# Interface substitutions in a minibinder against a bacterial pyrophosphokinase

The target is bacterial 2-amino-4-hydroxy-6-hydroxymethyldihydropteridine pyrophosphokinase.

Target sequence: MAAIALGSNLESKFGDREANLEEAVRLIRPLGEVTGVSSFYDTEPVGFLEQPRFLNAALLLETELGPVTLLRELLVVERTMGRERVGAVAKGPRVIDLDLLLYVDAMGRDVVMSTEELVLPHPEMQGRRFVLEPLAEIAPGMVNPVLGLAVMEMLHTLRA

Starting minibinder sequence: GLLQAMRDLQAATARFDSLKVELYGSGNPSPELYRAVKEAMKAHFKAKNRYVIRLFEWMARNQ

The predicted pose of the binder on its target:
Amino acid sequence: MAAIALGSNLESKFGDREANLEEAVRLIRPLGEVTGVSSFYDTEPVGFLEQPRFLNAALLLETELGPVTLLRELLVVERTMGRERVGAVAKGPRVIDLDLLLYVDAMGRDVVMSTEELVLPHPEMQGRRFVLEPLAEIAPGMVNPVLGLAVMEMLHTLRA
Amino acid sequence: GLLQAMRDLQAATARFDSLKVELYGSGNPSPELYRAVKEAMKAHFKAKNRYVIRLFEWMARNQ
């Protein structure tokens, strides 16, 4: 079981931001069984404030892929949709941005890992309302195993 | 209500934990055991989601 964050603030060959999120969901489906997709949330950009507003969502995926393999497949989806890393401004506009947030393995263990390639749970999710709000819609009780907090608890902390 | 959601979570958690102990203790877990763990995990997540929602609804009413 994996929780994945999606974001878009540029139009593409697929259409507007909503079309980009729908296309990303379609490209993710072969990686397992999608068990939940949040509403799409219109949010203010972080960092470079002159860029277009984001549309953000969360997705739950049941998958047999290990966490590193899943991350690499998500990067393939980003490349397929035309996301370029070379020359891109950090936190700048993008057709699609996919982040792996949380992962529970086939043994029922909450995966905690910290490598150059992948950090789980995602190290910044607890401070990101644009991540936590969509995820709380579909998985309010899912736990960040490092913090020991459910998604709804993390979101409540930010709203306070 | 919230009390029933808490009881349901306790039951789902107990079943999930019991099946995980069985899985961890098996040298060669069967496909059926993996499936049972997966289903118990899903039930646990659903019960946890419901409990957390009810808890925060209760908190909002009592603040």
């Amino acid at each position: 079981m994996a929780a994945i964050a999606l974001g878009s603030n540029l139009e593409s060959k697929f259409g507007d931001r909503e079309a980009n999120l729908e296309e990303a969901v379609r490209l993710i489906r072969p990686l397992g069984e999608v068990t939940g997709v949040s509403s799409f949330y219109d949010t203010e950009p972080v960092g470079f404030l002159e860029q277009p507003r984001f549309l953000n969502a969360a997705l739950l995926l049941e998958t047999e892929l290990g966490p590193v393999t899943l991350l690499r497949e998500l990067l393939v989806v980003e490349r397929t949709m035309g996301r370029e890393r070379v020359g891109a401004v950090a936190k700048g506009p993008r057709v699609i941005d996919l982040d792996l947030l949380l992962y529970v393995d086939a043994m029922g263990r909450d995966v905690v890992m910290s490598t150059e390639e992948l950090v789980l749970p995602h190290p910044e999710m607890q401070g990101r309302r644009f991540v936590l709000e969509p995820l709380a819609e579909i998985a309010p009780g899912m736990v960040n195993p490092v913090l020991g907090l459910a998604v709804m608890e993390m979101l409540h902390t930010l709203r306070a | 209500g919230l009390l029933q959601a808490m009881r349901d979570l306790q039951a789902a958690t107990a079943r999930f934990d019991s099946l995980k102990v069985e899985l961890y203790g098996s040298g060669n877990p069967s496909p059926e055991l993996y499936r049972a763990v997966k289903e118990a995990m899903k039930a646990h997540f659903k019960a946890k989601n419901r409990y957390v929602i009810r808890l925060f609804e209760w908190m909002a009413r009592n603040q």

All structures and outcomes described here are computed predictions for the binding interface, not measurements.

## 1. F16Y and Y34R

The predicted outcome of F16Y with Y34R is essentially no change in engagement of the target. On the binder's first helix, Y16 rests against target G108 as F16 does, and adds a hydrogen bond to its backbone. On the second helix, Y34 grazes target A106 and M107, whereas R34 finds no lasting partner. The effects may be small or may cancel. The starting sequence remains the template, the best design so far and the basis for the next.

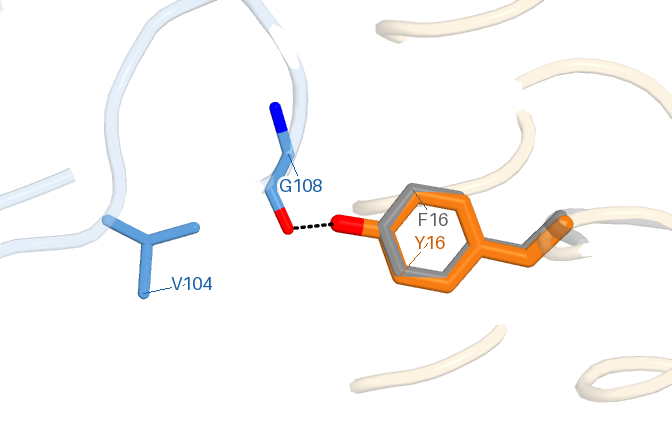
Binder substitution F16Y beside target V104 and G108, with the old side chain in gray, the new one in orange and target residues in blue. In every panel, a dashed line is a polar contact in that particular model; the text counts only contacts that most of the models share.

## 2. F56H

In the prediction, the F56H variant looks like a far worse binder than the template. F56, late in the binder's second helix, lies against M152, E153 and H156 on a target helix. With histidine there, the binder cannot be placed reliably. The smaller, more polar ring probably covers this surface less well than a phenyl ring, and F56 is kept.

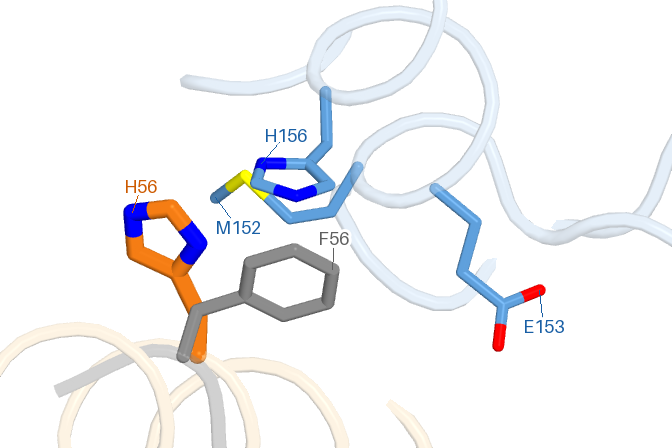
Binder substitution F56H with target M152, E153 and H156.

## 3. F45L

When F45L is introduced, the modelled complex is tighter. F45, midway along the binder's second helix, contacts the target strand residues M1 and V104. Leucine keeps M1 and exchanges V104 for the target loop residue M142, while binder K38 gains packing against target E62. A smaller aliphatic side chain may fit between the methionines more easily than a rigid ring. This design becomes the template.

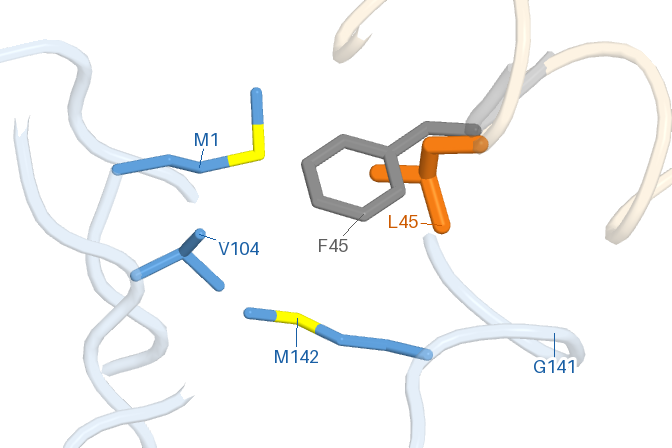
Binder substitution F45L among target M1, V104, G141 and M142.

## 4. L23K

Taken alone, the L23K variant is expected to bind much less tightly than the template. L23, on the binder's first helix, meets M107 in a target loop, but lysine holds no stable contact. The neighboring binder residues change too: Y24 loses its hydrogen bond to the M107 backbone, Y34 leaves M107, and K20 shifts from target G108 to M107. A charge beside this methionine seems to unsettle the contacts along the loop, so L23 stays.

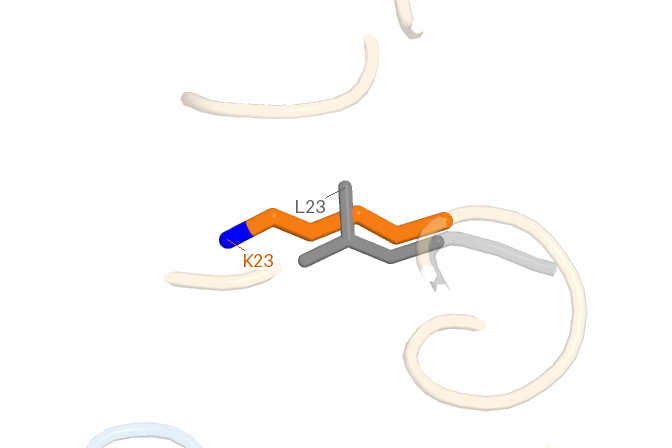
Binder substitution L23K, with the old binder superimposed on the new pose and no target residue near enough to draw.

## 5. L23I and M41R

The computed outcome of L23I with M41R is a large loss of engagement. In the template, L23 contacts target M107, and M41, on the second helix, covers target M1 and V104. The variant has no dependable bound arrangement. Isoleucine branches near the backbone and may fit M107 poorly, while arginine brings a new charge, but this design cannot separate their effects. The pair is not carried forward.

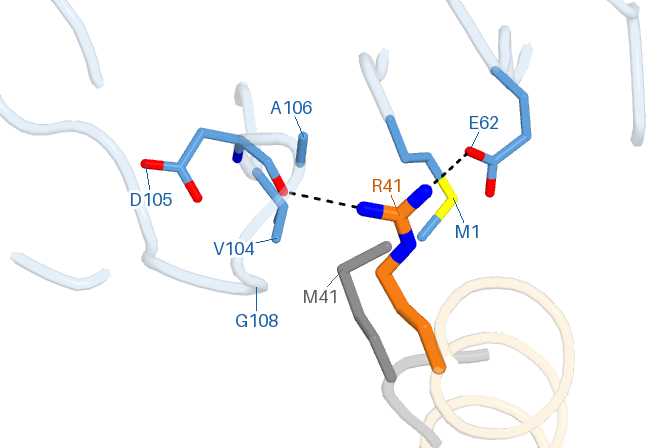
Binder substitution M41R with target M1, E62, V104, D105, A106 and G108.

## 6. F56K

As modelled, the F56K variant looks like a much poorer binder than the template. The phenyl ring that lies on target M152, E153 and H156 is gone, and no convincing complex emerges. Lysine could in principle pair with E153, but the result suggests that nonpolar coverage matters more here than a complementary charge. The template is unchanged.

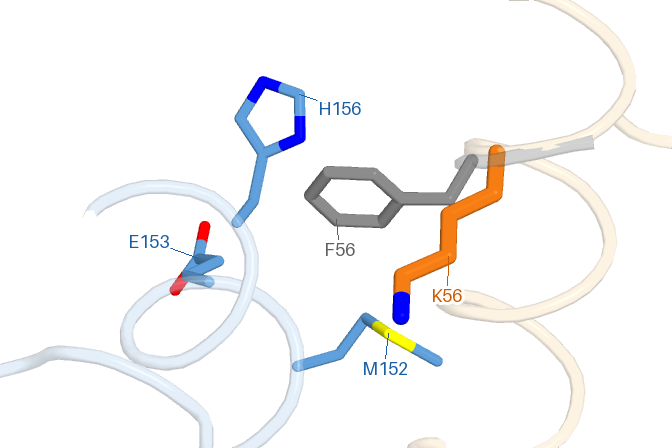
Binder substitution F56K, overlaid on the template's pose, beside target M152, E153 and H156.

## 7. F56V

When F56V is introduced, the predicted complex is weaker. Valine still reaches target M152 and H156 but loses E153, and binder L45 picks up target G141. The loss is milder than with histidine or lysine, which suggests that nonpolar character preserves part of the contact and that the larger ring supplies the rest. F56 is retained.

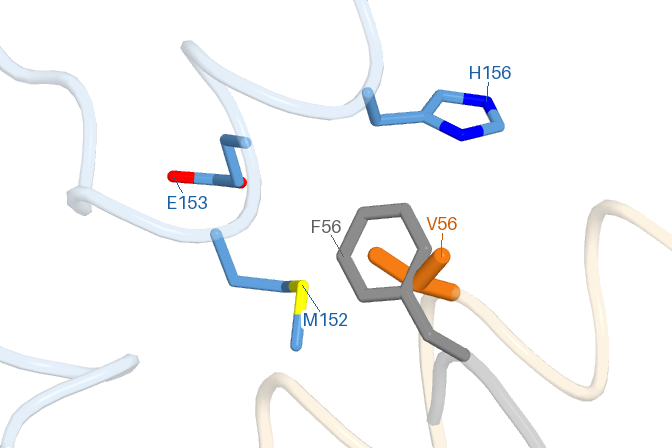
Binder substitution F56V facing target M152, E153 and H156.

## 8. L45I and I53M

Taken together, L45I and I53M are predicted to make binding far less tight than in the template. There, L45 touches target M1 and M142, and I53, two turns along the same helix, touches target P140. The variant's placement is too uncertain to assign contacts. Both substitutions remain hydrophobic, so side-chain shape probably matters at one site or both. Neither is kept.

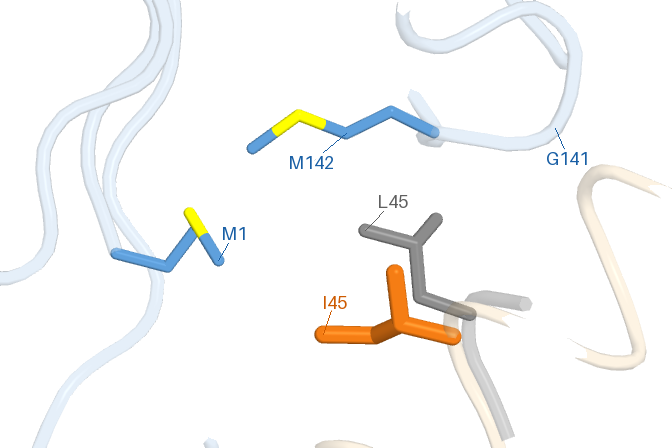
Binder substitution L45I near target M1, G141 and M142.

## 9. Y34I and F56R

For Y34I with F56R, the predicted outcome is a severe loss of engagement. The template sets Y34 against target M107 and F56 against the target helix, whereas the variant settles into no trustworthy pose. By analogy with lysine, arginine at binder position 56 could account for the loss, although Y34I may contribute. The template stands.

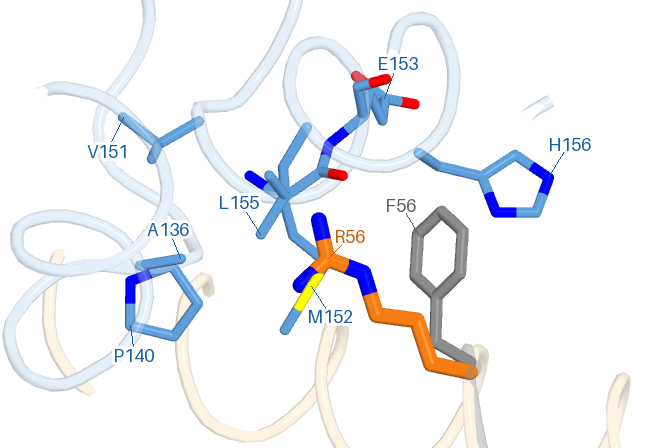
Binder substitution F56R, overlaid on the template's pose, with target residues including P140, M152, E153 and H156.

## 10. Y24H

The Y24H variant looks, in the model, like neither a better nor a worse binder than the template. Y24, on the binder's first helix, lies against target M107 and R109 and hydrogen bonds to the M107 backbone. Histidine keeps the packing without the hydrogen bond, so that bond appears dispensable while a ring covers both residues. With no gain, Y24 stays.

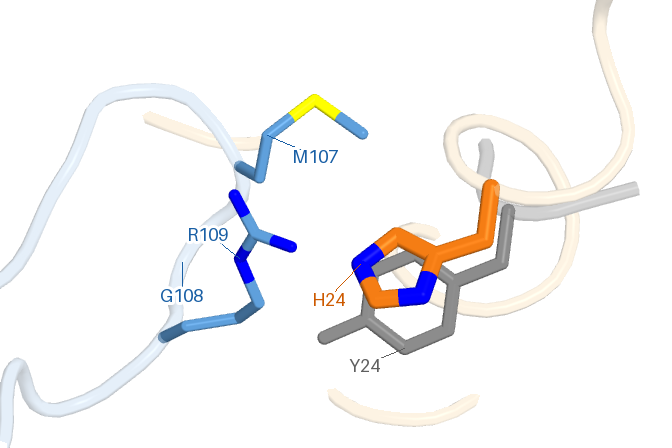
Binder substitution Y24H alongside target M107, G108 and R109.

## 11. K20M and K48R

When K20M and K48R are introduced, the computed complex is far weaker. In the template, each lysine lies against a target loop glycine, K20 from the first helix on G108 and K48 from the second on G141. The variant cannot be positioned with confidence, so its contacts offer no explanation. Either the lost charge or the bulkier guanidinium group could be responsible, and the design is set aside.

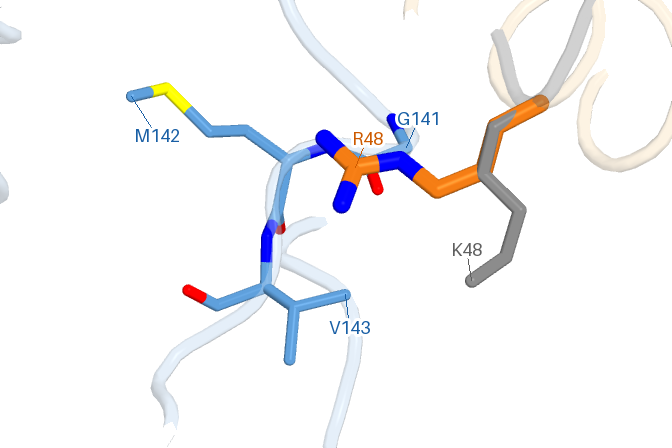
Binder substitution K48R, overlaid on the template's pose, near target G141, M142 and V143.

## 12. N49V and F56K

The variant combining N49V and F56K is expected to hold the target much less tightly than the template does. On the binder's second helix, N49 contacts target A139 and P140 and hydrogen bonds to the G141 backbone, which a valine side chain cannot do. The ring facing the target helix is also removed, and no reliable complex results. Since F56K is very damaging by itself, the cost of N49V is unknown. Both are dropped.

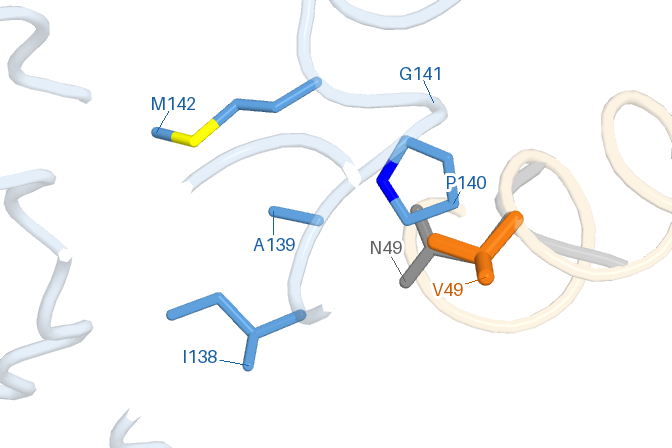
Binder substitution N49V, overlaid on the template's pose, with target I138 through M142.

## 13. F16M and K48E

The modelled outcome of F16M with K48E is a large drop in engagement. Template residues F16 and K48 rest on target G108 and G141, respectively, but the variant's position is unresolved. Methionine may cover a glycine less well than a flat ring, or glutamate may sit badly near backbone carbonyls. Neither possibility is isolated, and the template is retained.

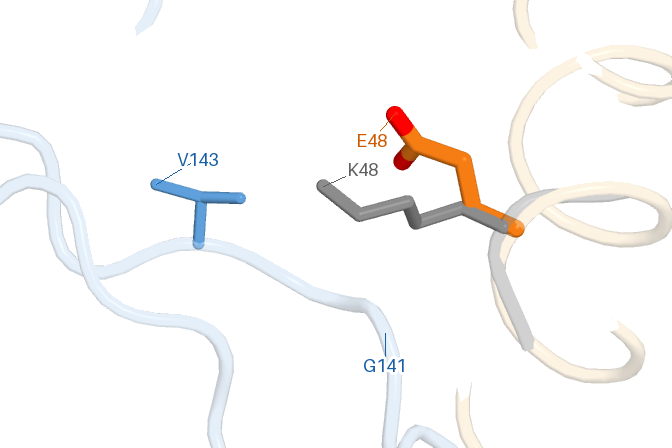
Binder substitution K48E, overlaid on the template's pose, beside target G141 and V143.

## 14. V52Y and F56M

The variant with V52Y and F56M looks like a far worse binder in the prediction. Binder V52 nestles among target P140, G141 and M152, one turn from where F56 meets the target helix. No credible pose is obtained after the substitutions. Tyrosine may crowd a space suited to valine, and methionine may not replace the phenyl surface, but their shares are unclear. The pair is discarded.

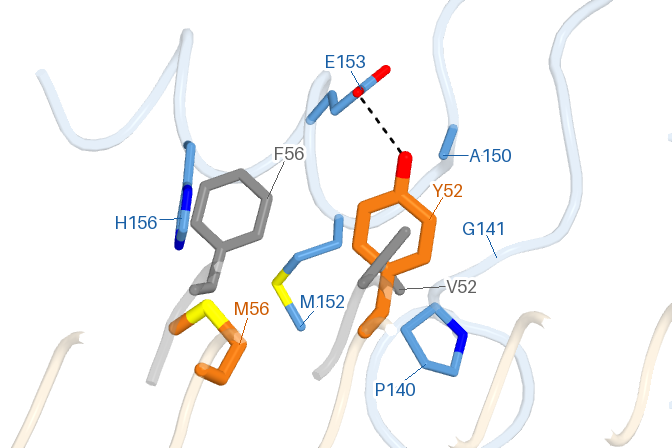
Binder substitutions V52Y and F56M with target P140, G141, A150, M152, E153 and H156.

## 15. Y24L and F56Y

When Y24L and F56Y are introduced, the predicted complex is much weaker. Binder L24 keeps target M107 but loses R109 and the backbone hydrogen bond, and binder Y34 also parts from M107. Binder Y56 touches the same target residues as F56. The lost contacts point toward Y24L, although a cost from the new hydroxyl at position 56 cannot be excluded. The template keeps Y24 and F56.

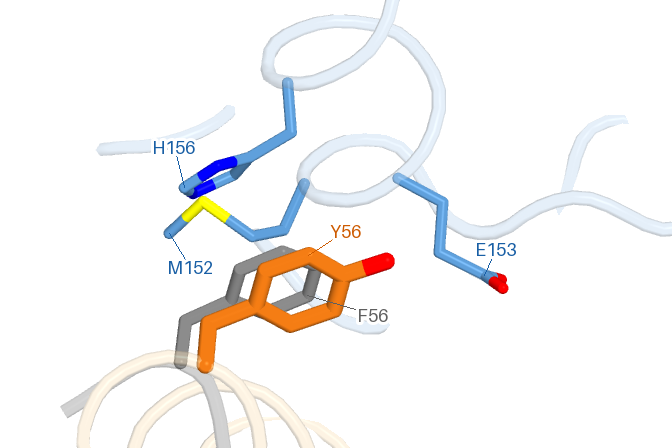
Binder substitution F56Y against target M152, E153 and H156.

## 16. F56N

On its own, F56N is predicted to leave the binder far less tightly bound than the template. Without the ring against target M152, E153 and H156, the complex has no well-defined arrangement. Asparagine fares worse than the similarly sized valine, supporting the inference that polarity is costly here. F56 again stays.

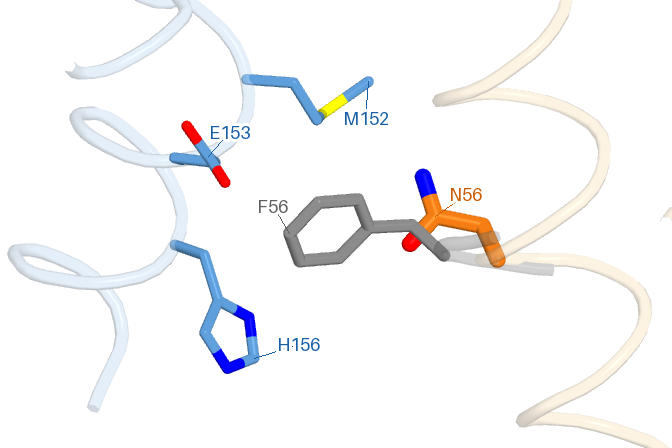
Binder substitution F56N, overlaid on the template's pose, with target M152, E153 and H156.

## 17. M41R and K48A

The predicted outcome of M41R with K48A is improved engagement. Binder R41 preserves methionine's packing against target M1 and V104 and adds a salt bridge to target E62. Meanwhile, binder K42 gives up its salt bridge to E62, and binder K38 its packing there. Binder A48 still contacts target G141, suggesting that a methyl group suffices.

Arginine plausibly suits this site because its aliphatic stem covers the nonpolar residues while its tip reaches the acid, though neither substitution can be credited alone. M41R is also present in design 5, so the loss there may reflect L23I or the different surroundings of the arginine. M41R and K48A are both carried forward.

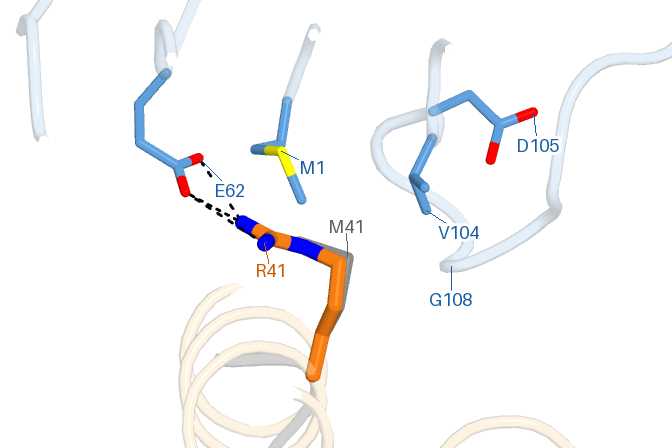
Binder substitution M41R with target M1, E62, V104, D105 and G108.

## The best design and the preferences of the target

Design 17 ranks highest. It carries M41R, F45L and K48A, and is predicted to bind far better than the starting design, with a confidently modelled interface.

Final sequence: GLLQAMRDLQAATARFDSLKVELYGSGNPSPELYRAVKEARKAHLKAANRYVIRLFEWMARNQ

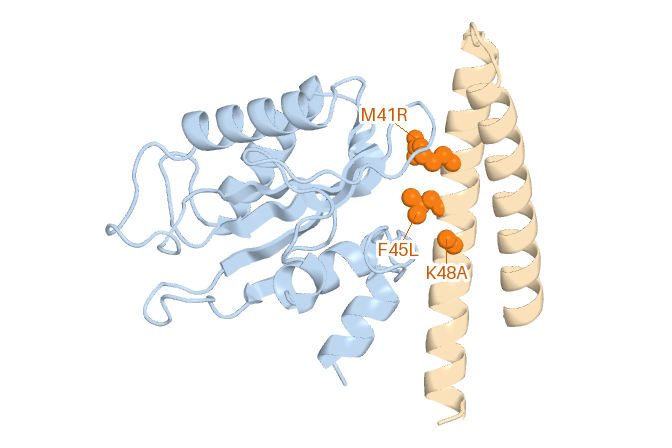
The whole final complex, with the target in pale blue, the binder in pale orange and side chains that differ from the start as orange spheres.

Against the target helix bearing M152, E153 and H156, the predictions favor a large nonpolar ring, binder F56. At the target loop from M107 to R109, they favor leucine at binder position 23 and accept tyrosine or histidine at position 24, with binder F16, K20 and Y34 completing the contact.

Between these sites, the favored design places binder L45 against target M142 and combines a small A48 beside target G141 with a long, positive R41 spanning target M1, V104 and E62. Binder N49, V52 and I53 surround target P140. They are varied only in paired substitutions, so retaining them is prudent, although their individual importance is unresolved.

The predictions argue most directly against polar, charged or small side chains at binder position 56 and against lysine at position 23. More tentatively, since the evidence comes from pairs, they disfavor isoleucine in place of binder L23 or L45, leucine at position 24, arginine or glutamate at position 48, and a bulky ring at position 52.